The surface that this nanobody covers on large ribosomal subunit protein uL23 centres on a short strand and the loop that follows it, near the target's N-terminus. Helices add aromatic and aliphatic side chains alongside, while the hydrophobic C-terminal tail and a separate lysine-bearing loop complete the site.

The target sequence is: MDPYDIILHPYVTEKTMRMIEENNALQFVVRMDANKKMIKEAVEKIFNVKVEKVNTRITKKGKIAVVKLTPEYKAEDIGMRIGIF

The starting nanobody is: QVQLVESGGGLVQAGGSLRLSCAASGRGFVVLEMGWYRQAPGKQRELVAAIDFLGKTNYGDFVKGRFTISRGNAKNTVYLQMNSLSVEDTAVYYCAADTIPIPRDEDEELPFYDYWGQGTQVTVSS

This is the structural model for those sequences.
């Protein structure tokens, strides 16, 4: 599956923006049929990073992935690249 | 409010090059995709090039490798490098952006918005 088809758009609120700095994590709306392994691999390939952990939850807005990066990568840098900041 | 500021159009000789730029300004939104469409008199507006927040690009078939869209270092800025221009490229080029707003409350339902620039004339002389 094409990694670019798994990640639909960033999930951004004032709370999730704080989590970028505080928890080294980004949130995305992802395809409903994506599992944690697929999401990890997509984020690693697209952004050239290593992912420590993926958690998912189902909401009215779709499937939300919380993607924590390993310490050598800063989620804040990714947020800047994709235009969050 | 999102405002798109375009520049770089003008008159150029056939075979020449132009570089268009567009920046989306404002607060409280994320840009999902930016790019250019063009419209010649009497014709429908057509996609020239777009780039999304992941860096994936999409080009109109007529581009045939002559144009390259890229992201700038400045936030929400994109460039279109237009090479090997011909008379058929003469048109008004519009910057466009697909956006989502950043809600204050997580429960707020906010629609996606499309924004369009004023357009910049590109004229290719033979």
């Amino acid at each position: 599956m094409d990694p670019y088809d798994i990640i639909l758009h960033p999930y951004v609120t004032e709370k999730t923006m704080r989590m970028i700095e505080e928890n080294n994590a980004l949130q995305f709306v992802v395809r409903m049929d994506a599992n944690k392994k697929m999401i990890k691999e997509a984020v690693e390939k697209i952004f050239n990073v290593k992912v420590e952990k993926v958690n998912t939850r189902i909401t009215k807005k779709g499937k939300i992935a919380v993607v924590k990066l390993t310490p050598e990568y800063k989620a804040e840098d990714i947020g800047m690249r994709i235009g969050i900041f | 409010q999102v405002q798109l500021v375009e520049s770089g159009g003008g008159l150029v000789q056939a075979g020449g090059s132009l570089r268009l730029s567009c920046a989306a300004s404002g607060r409280g939104f994320v840009v999902l995709e930016m790019g250019w469409y063009r419209q010649a008199p009497g014709k429908q507006r057509e996609l020239v090039a777009a780039i999304d927040f992941l860096g994936k690009t999409n080009y109109g078939d007529f581009v045939k490798g002559r144009f390259t869209i890229s992201r700038g270092n400045a936030k929400n800025t994109v460039y279109l490098q237009m090479n090997s221009l011909s008379v058929e490229d003469t048109a008004v080029y519009y910057c466009a952006a697909d956006t989502i707003p950043i809600p204050r409350d997580e429960d707020e339902e906010l629609p996606f918005y499309d924004y369009w620039g004023q357009g910049t004339q590109v004229t290719v002389s033979s």

Residues are numbered sequentially along each chain, without an antibody numbering scheme. Every structure here is a prediction, and every change in binding is computed from those structures rather than measured.

At the start, the binder's CDR2 lays Phe53 across the target's strand and Leu54 against target Tyr4, Ile7, Ile46 and Phe47. In CDR1, Val30 meets target Val12, and Leu32 meets target His9 and Pro10. CDR3 runs along the loop after the strand and reaches target Lys61, while framework Arg71 and Lys75 hydrogen-bond to the target's C-terminal backbone. This design is the first lead, and each step edits whichever binder is the current lead.

## Step 1: Positions 53 and 100

Phe53Gly/Ile100Tyr ranks lower than the starting design. In CDR2, Phe53 covers target Leu8, His9, Pro10 and Ile82, whereas glycine only grazes target Arg81 and Ile82. Tyr100 in CDR3 stays as peripheral as the isoleucine it replaces.

The binder shifts, and CDR1 gains backbone hydrogen bonds with target Gly83 and Phe85. However, binder Leu32 leaves the strand and Leu54 loses target Ile46. The new bonds apparently fail to repay the lost packing.

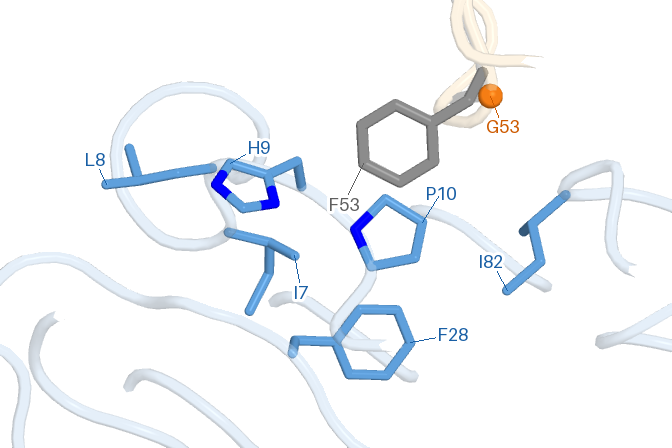
Phe53Gly, with the old side chain in gray, the new residue in orange and target residues, including Leu8, His9, Pro10 and Ile82, in blue. These views use one predicted model apiece and draw its polar contacts as dashes; a bond that most other predictions lack is treated as absent in the text.

## Step 2: Positions 30 and 54

With Val30Gln/Leu54Val, the design ranks far lower. It has no reliable predicted placement, so only the old contacts offer clues. Glutamine puts a polar group where CDR1 Val30 rests on target Val12, and valine shortens CDR2's reach toward target Tyr4, Ile7, Ile46 and Phe47. Either could spoil a hydrophobic fit.

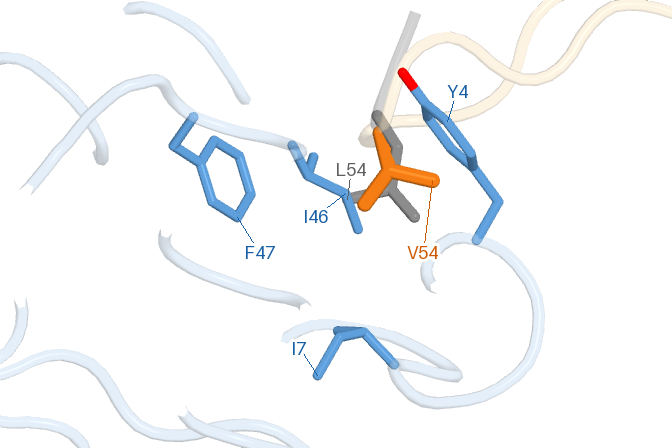
Leu54Val beside target Tyr4, Ile7, Ile46 and Phe47.

## Step 3: Positions 53 and 100

Phe53Leu/Ile100Thr ranks far lower than the current lead, and the model cannot place it with confidence. Leucine keeps position 53 hydrophobic but lacks the flat ring that lies over target His9 and Pro10, so shape may matter here. Ile100 only brushes target His9, though its replacement may share the blame.

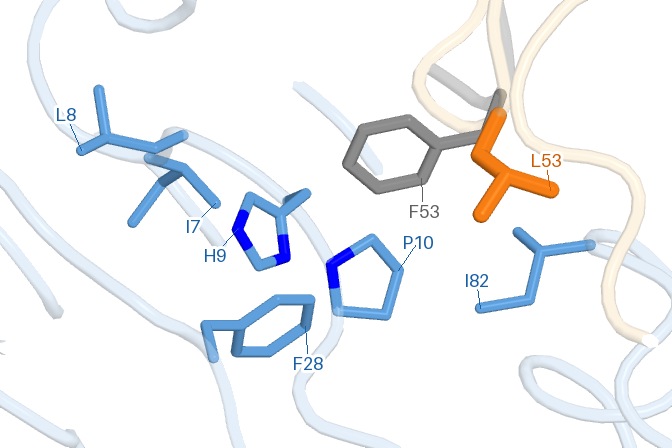
Phe53Leu among target Ile7, Leu8, His9, Pro10, Phe28 and Ile82.

## Step 4: Positions 107 and 112

The CDR3 pair Asp107Trp/Phe112Thr ranks about level with the current lead and is not kept. Asp107 hardly reaches target Lys61, while tryptophan lies against target His9, Tyr11 and Lys61 and hydrogen-bonds to the Val12 backbone. Binder Arg104 also gains backbone bonds with target Glu14 and Lys15.

In exchange, Thr112 gives up the phenylalanine's contact with target His9, and binder Lys75, Glu106 and Glu108 lose their hydrogen bonds to the target. Gains and losses seem to cancel.

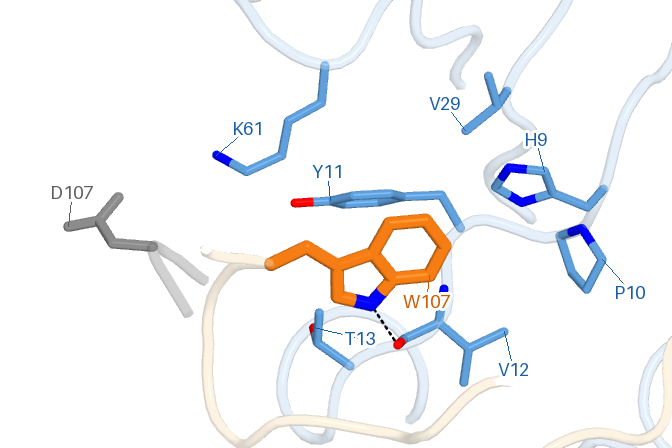
Asp107Trp near target His9, Tyr11, Val12 and Lys61, with the old binder laid onto the new pose.

## Step 5: Positions 53 and 112

Phe53Tyr/Phe112His ranks lower, and its predicted complex is too uncertain to read contacts from. Both original phenylalanines touch target His9. The replacements remain aromatic but add polar atoms, which may be costly to bury without a hydrogen-bond partner. Their separate effects are unknown.

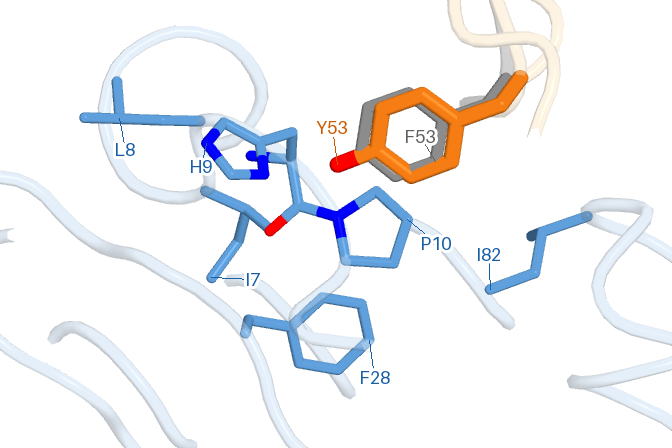
Phe53Tyr with target Ile7 through Pro10, Phe28 and Ile82.

## Step 6: Positions 56 and 103

Lys56Arg/Pro103Arg ranks higher and becomes the current lead. In CDR2, Lys56 simply rests on target Tyr4. Arginine keeps that contact, hydrogen-bonds to the same residue's backbone and forms a salt bridge with target Asp5.

In CDR3, position 103 trades packing on target Thr13 for backbone-to-backbone hydrogen bonds with target Val12 and Glu14. Proline has no amide hydrogen and restricts the chain, so removing it plausibly lets the loops pair. Binder Val30 also gains target Ile84, and Phe53 gains target Ile7. Either edit, or both, could drive the improvement.

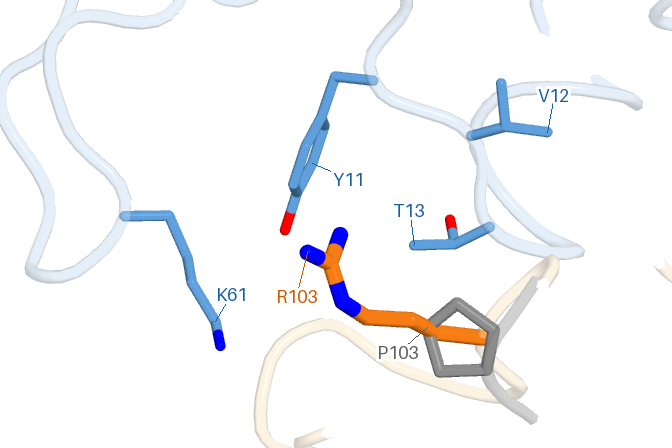
Pro103Arg alongside target Tyr11, Val12, Thr13 and Lys61.

## Step 7: Positions 54 and 104

After Leu54Ala/Arg104Lys, the design ranks far lower than the current lead. Alanine still touches target Tyr4 but no longer reaches Ile7, Ile46 or Phe47. Binder position 104 only skims target Glu14 with either side chain, so the vacated hydrophobic patch is the likelier cause.

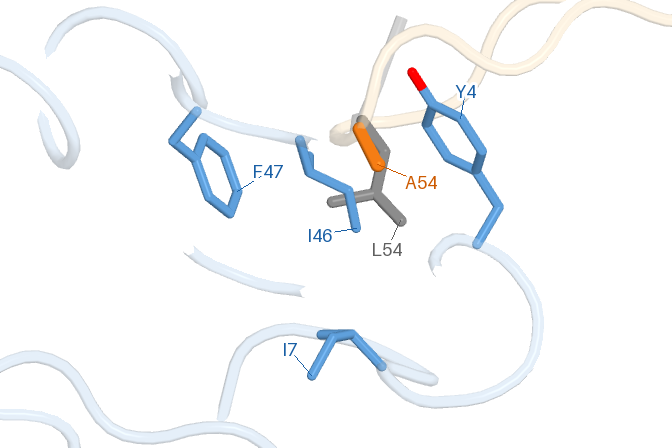
Leu54Ala facing target Tyr4, Ile7, Ile46 and Phe47.

## Step 8: Positions 53 and 56

Phe53Glu/Arg56Lys ranks lower. The binder adopts a different pose, with Glu53 against target Ile58 and hydrogen-bonded to its backbone, and Lys56 against target Asp33. The ring's contacts on the strand and the arginine's salt bridge to target Asp5 are gone. A carboxylate probably suits the phenylalanine's largely nonpolar seat poorly, though the reversion at 56 may contribute.

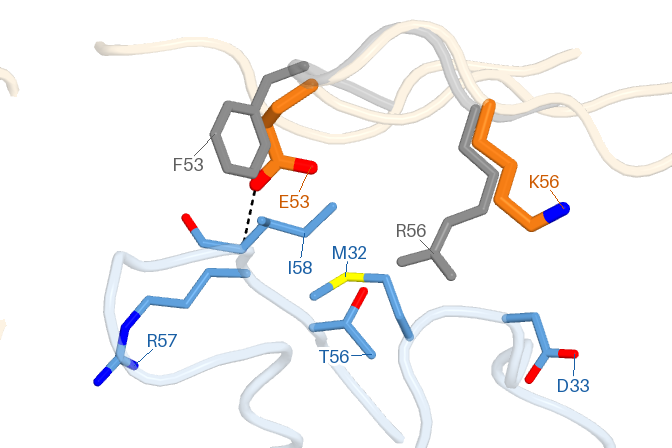
Phe53Glu/Arg56Lys near target Asp33, Arg57 and Ile58, with the old binder superimposed on the new pose.

## Step 9: Positions 54 and 112

Leu54Trp/Phe112Ile ranks far lower and yields no dependable pose. Tryptophan may be too bulky for the leucine's place by target Ile46 and Phe47, while isoleucine removes the binder's ring beside target His9. Step 4 replaces Phe112 at no net cost, which points tentatively to position 54.

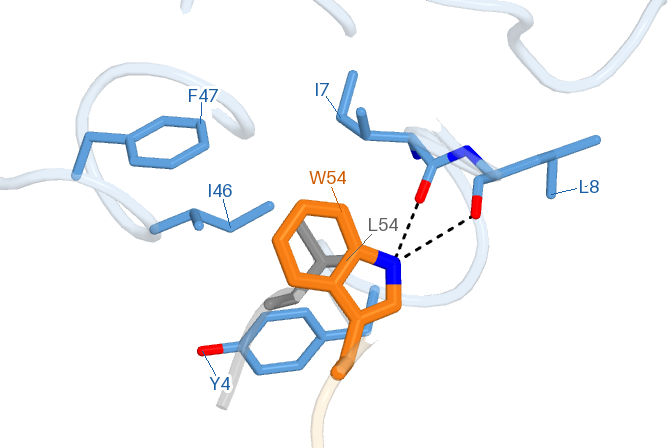
Leu54Trp with target Tyr4, Ile7, Leu8, Ile46 and Phe47.

## Step 10: Positions 102 and 104

The design carrying Ile102Phe/Arg104Tyr ranks lower. Phe102 keeps the isoleucine's contacts with target Val12 and Met17 but exchanges Thr13 for Ile84. Tyr104 engages more than the arginine does, hydrogen-bonding to target Tyr11 and lying against Tyr11, Thr13 and Lys61.

Elsewhere, CDR3 gains further contact with target Lys61, but binder Val30 loses target Ile84, and Phe53 and Leu54 both lose target Ile7. The extra bulk in CDR3 may unsettle the other loops.

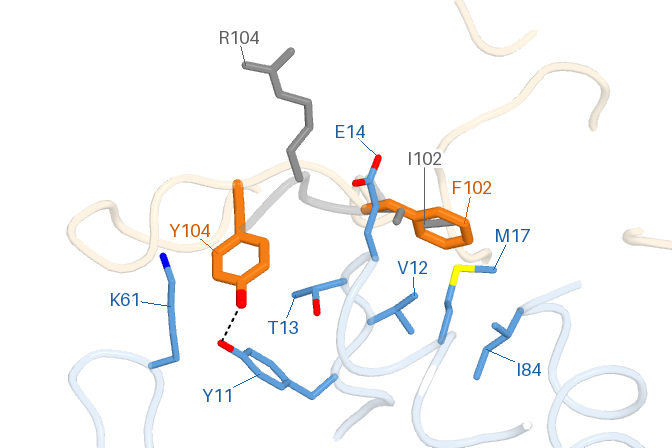
Ile102Phe/Arg104Tyr among target Tyr11, Val12, Thr13, Met17, Lys61 and Ile84.

## Step 11: Positions 103 and 110

Arg103Leu/Leu110Ile ranks far higher, and both edits are carried forward. Leu103 retains the backbone bonds with target Val12 and Glu14 and adds packing on Thr13. Leu110 has no consistent contact, whereas Ile110 settles against target His9, Tyr11 and Lys61.

Aliphatic side chains plausibly suit the threonine methyl, the ring faces and the lysine's hydrocarbon stem on this part of the target. How the gain divides between the edits is unknown.

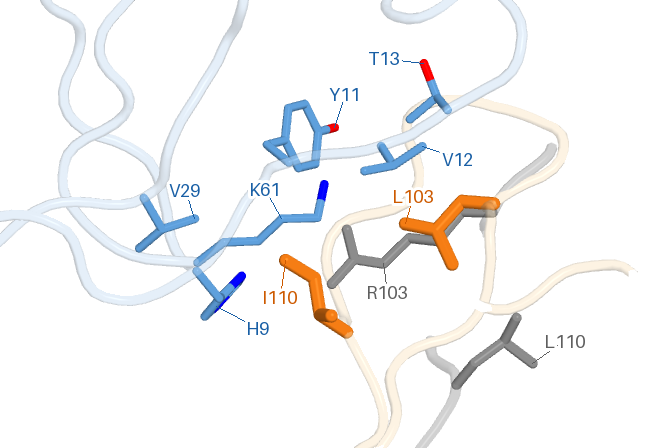
Arg103Leu/Leu110Ile with target His9, Tyr11, Val12, Thr13 and Lys61.

## Step 12: Positions 106 and 111

Glu106Pro/Pro111Glu leaves the ranking essentially unchanged, so the current lead stands. Glu106 lightly touches target Tyr11 and Lys61, and Pro106 hydrogen-bonds to that lysine through its backbone. Binder Ile100 gains target His9, while position 111 makes no lasting contact either way. Both edited sites appear fairly tolerant.

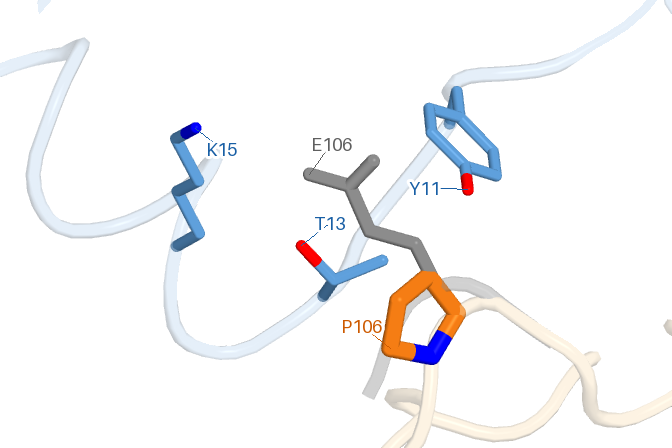
Glu106Pro near target Tyr11, Thr13 and Lys15.

## Step 13: Positions 98 and 108

With Asp98Arg/Glu108Asp, the design ranks higher and takes over as the current lead. Glu108 leans on target Lys60, while the shorter Asp108 offers its backbone for a hydrogen bond to target Lys61. Binder position 98 has no stable target contact before or after. It might affect the shape or charge of CDR3, but the contacts cannot explain any share it has in the gain.

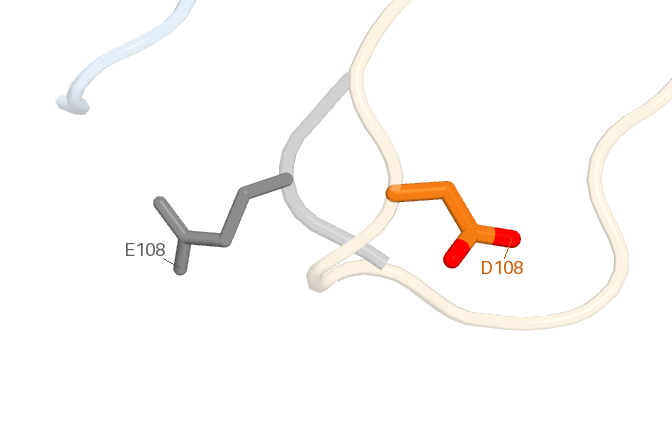
Glu108Asp, with the old binder laid onto the new pose and no target residue near enough to draw.

## Step 14: Positions 103 and 110

Leu103Pro/Ile110Leu, which restores the starting residues at both sites, ranks lower. Proline still touches target Thr13 but forfeits the backbone bonds with Val12 and Glu14. Leu110 keeps target Tyr11 and Lys61 but loses His9, and binder Ile100 slides from target Pro10 to His9. Since arginine and leucine at 103 both make the backbone bonds, the pairing seems to need a free backbone amide more than a particular side chain.

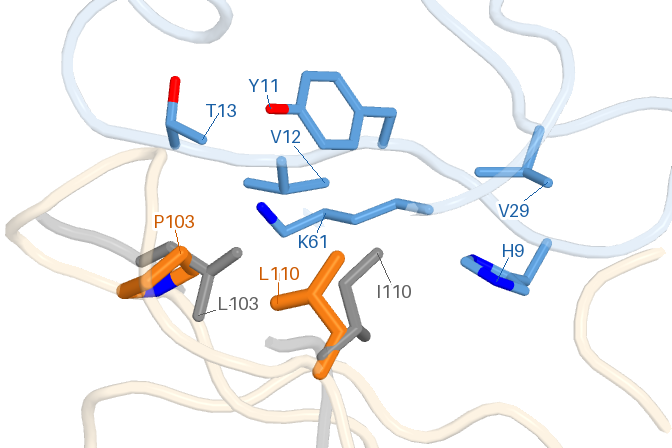
Leu103Pro/Ile110Leu beside target His9, Tyr11, Val12, Thr13 and Lys61.

## Step 15: Positions 104 and 108

Arg104Glu/Asp108Glu ranks about the same and is not adopted. In the current lead, Arg104 forms a salt bridge with target Glu14, while Glu104 makes no regular contact. Position 108 keeps its backbone bond to target Lys61 with either acid. The salt bridge therefore seems to add little, unless the edit at 108 offsets its loss.

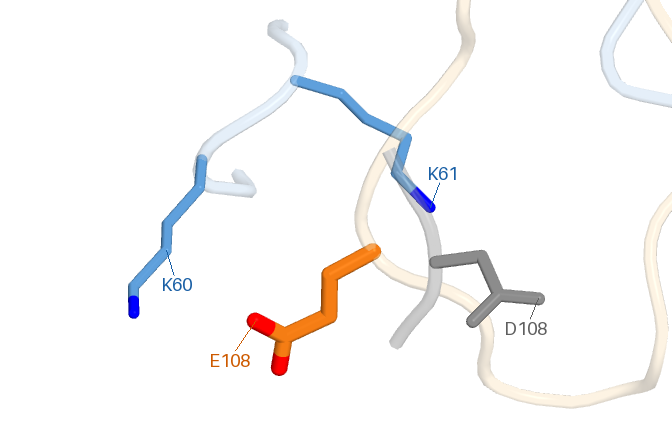
Asp108Glu next to target Lys60 and Lys61.

## Step 16: Positions 30 and 104

Val30Gly/Arg104Leu ranks far lower. Val30 sits against target Val12 and Ile84, whereas glycine only grazes target Ile82 through Ile84. Leu104 cannot form the salt bridge with target Glu14. Binder Leu103 also loses target Thr13, Ile100 moves from target Pro10 to His9, and Phe53 gains target Phe28. Because step 15 tolerates losing the salt bridge, the missing valine is the stronger suspect.

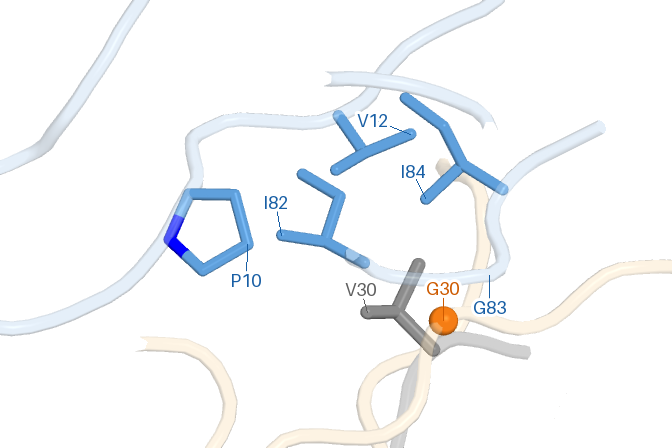
Val30Gly among target Pro10, Val12, Ile82, Gly83 and Ile84.

## What the target favors

The best design comes from step 13. It carries Lys56Arg/Asp98Arg/Pro103Leu/Glu108Asp/Leu110Ile, ranks far higher than the start and has a confidently predicted interface.

Its sequence is: QVQLVESGGGLVQAGGSLRLSCAASGRGFVVLEMGWYRQAPGKQRELVAAIDFLGRTNYGDFVKGRFTISRGNAKNTVYLQMNSLSVEDTAVYYCAARTIPILRDEDDEIPFYDYWGQGTQVTVSS

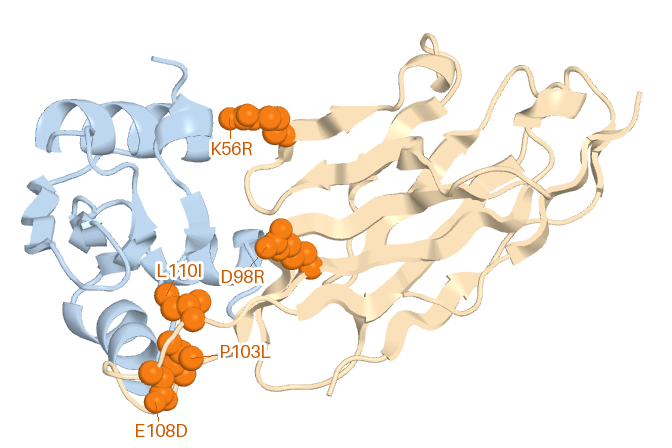
The final complex, with the target in pale blue, the binder in pale orange and side chains that differ from the start as orange spheres.

The predictions favor a closely fitted hydrophobic core: binder Phe53 over target Ile7 through Pro10 and Ile82, Leu54 against target Tyr4, Ile7, Ile46 and Phe47, and Val30 on target Val12 and Ile84. Every design that alters one of these ranks lower, although the edits always come in pairs and individual roles remain inferences. Binder Leu32, Arg71 and Lys75 also contact the target but are untested.

Around that core, the predictions favor arginine at binder position 56, by target Tyr4 and Asp5. In CDR3 they favor leucine at 103, with its backbone paired to target Val12 and Glu14, and isoleucine at 110 against target His9, Tyr11 and Lys61. Binder Arg98 and Asp108 are favored as a pair, with the loop backbone bonding to target Lys61.

The changes to avoid are shrinking the core side chains, making them polar, enlarging position 54 and putting proline at 103. Added aromatic bulk in CDR3 brings no predicted gain in the combinations tried, where its new contacts come with losses elsewhere in the interface.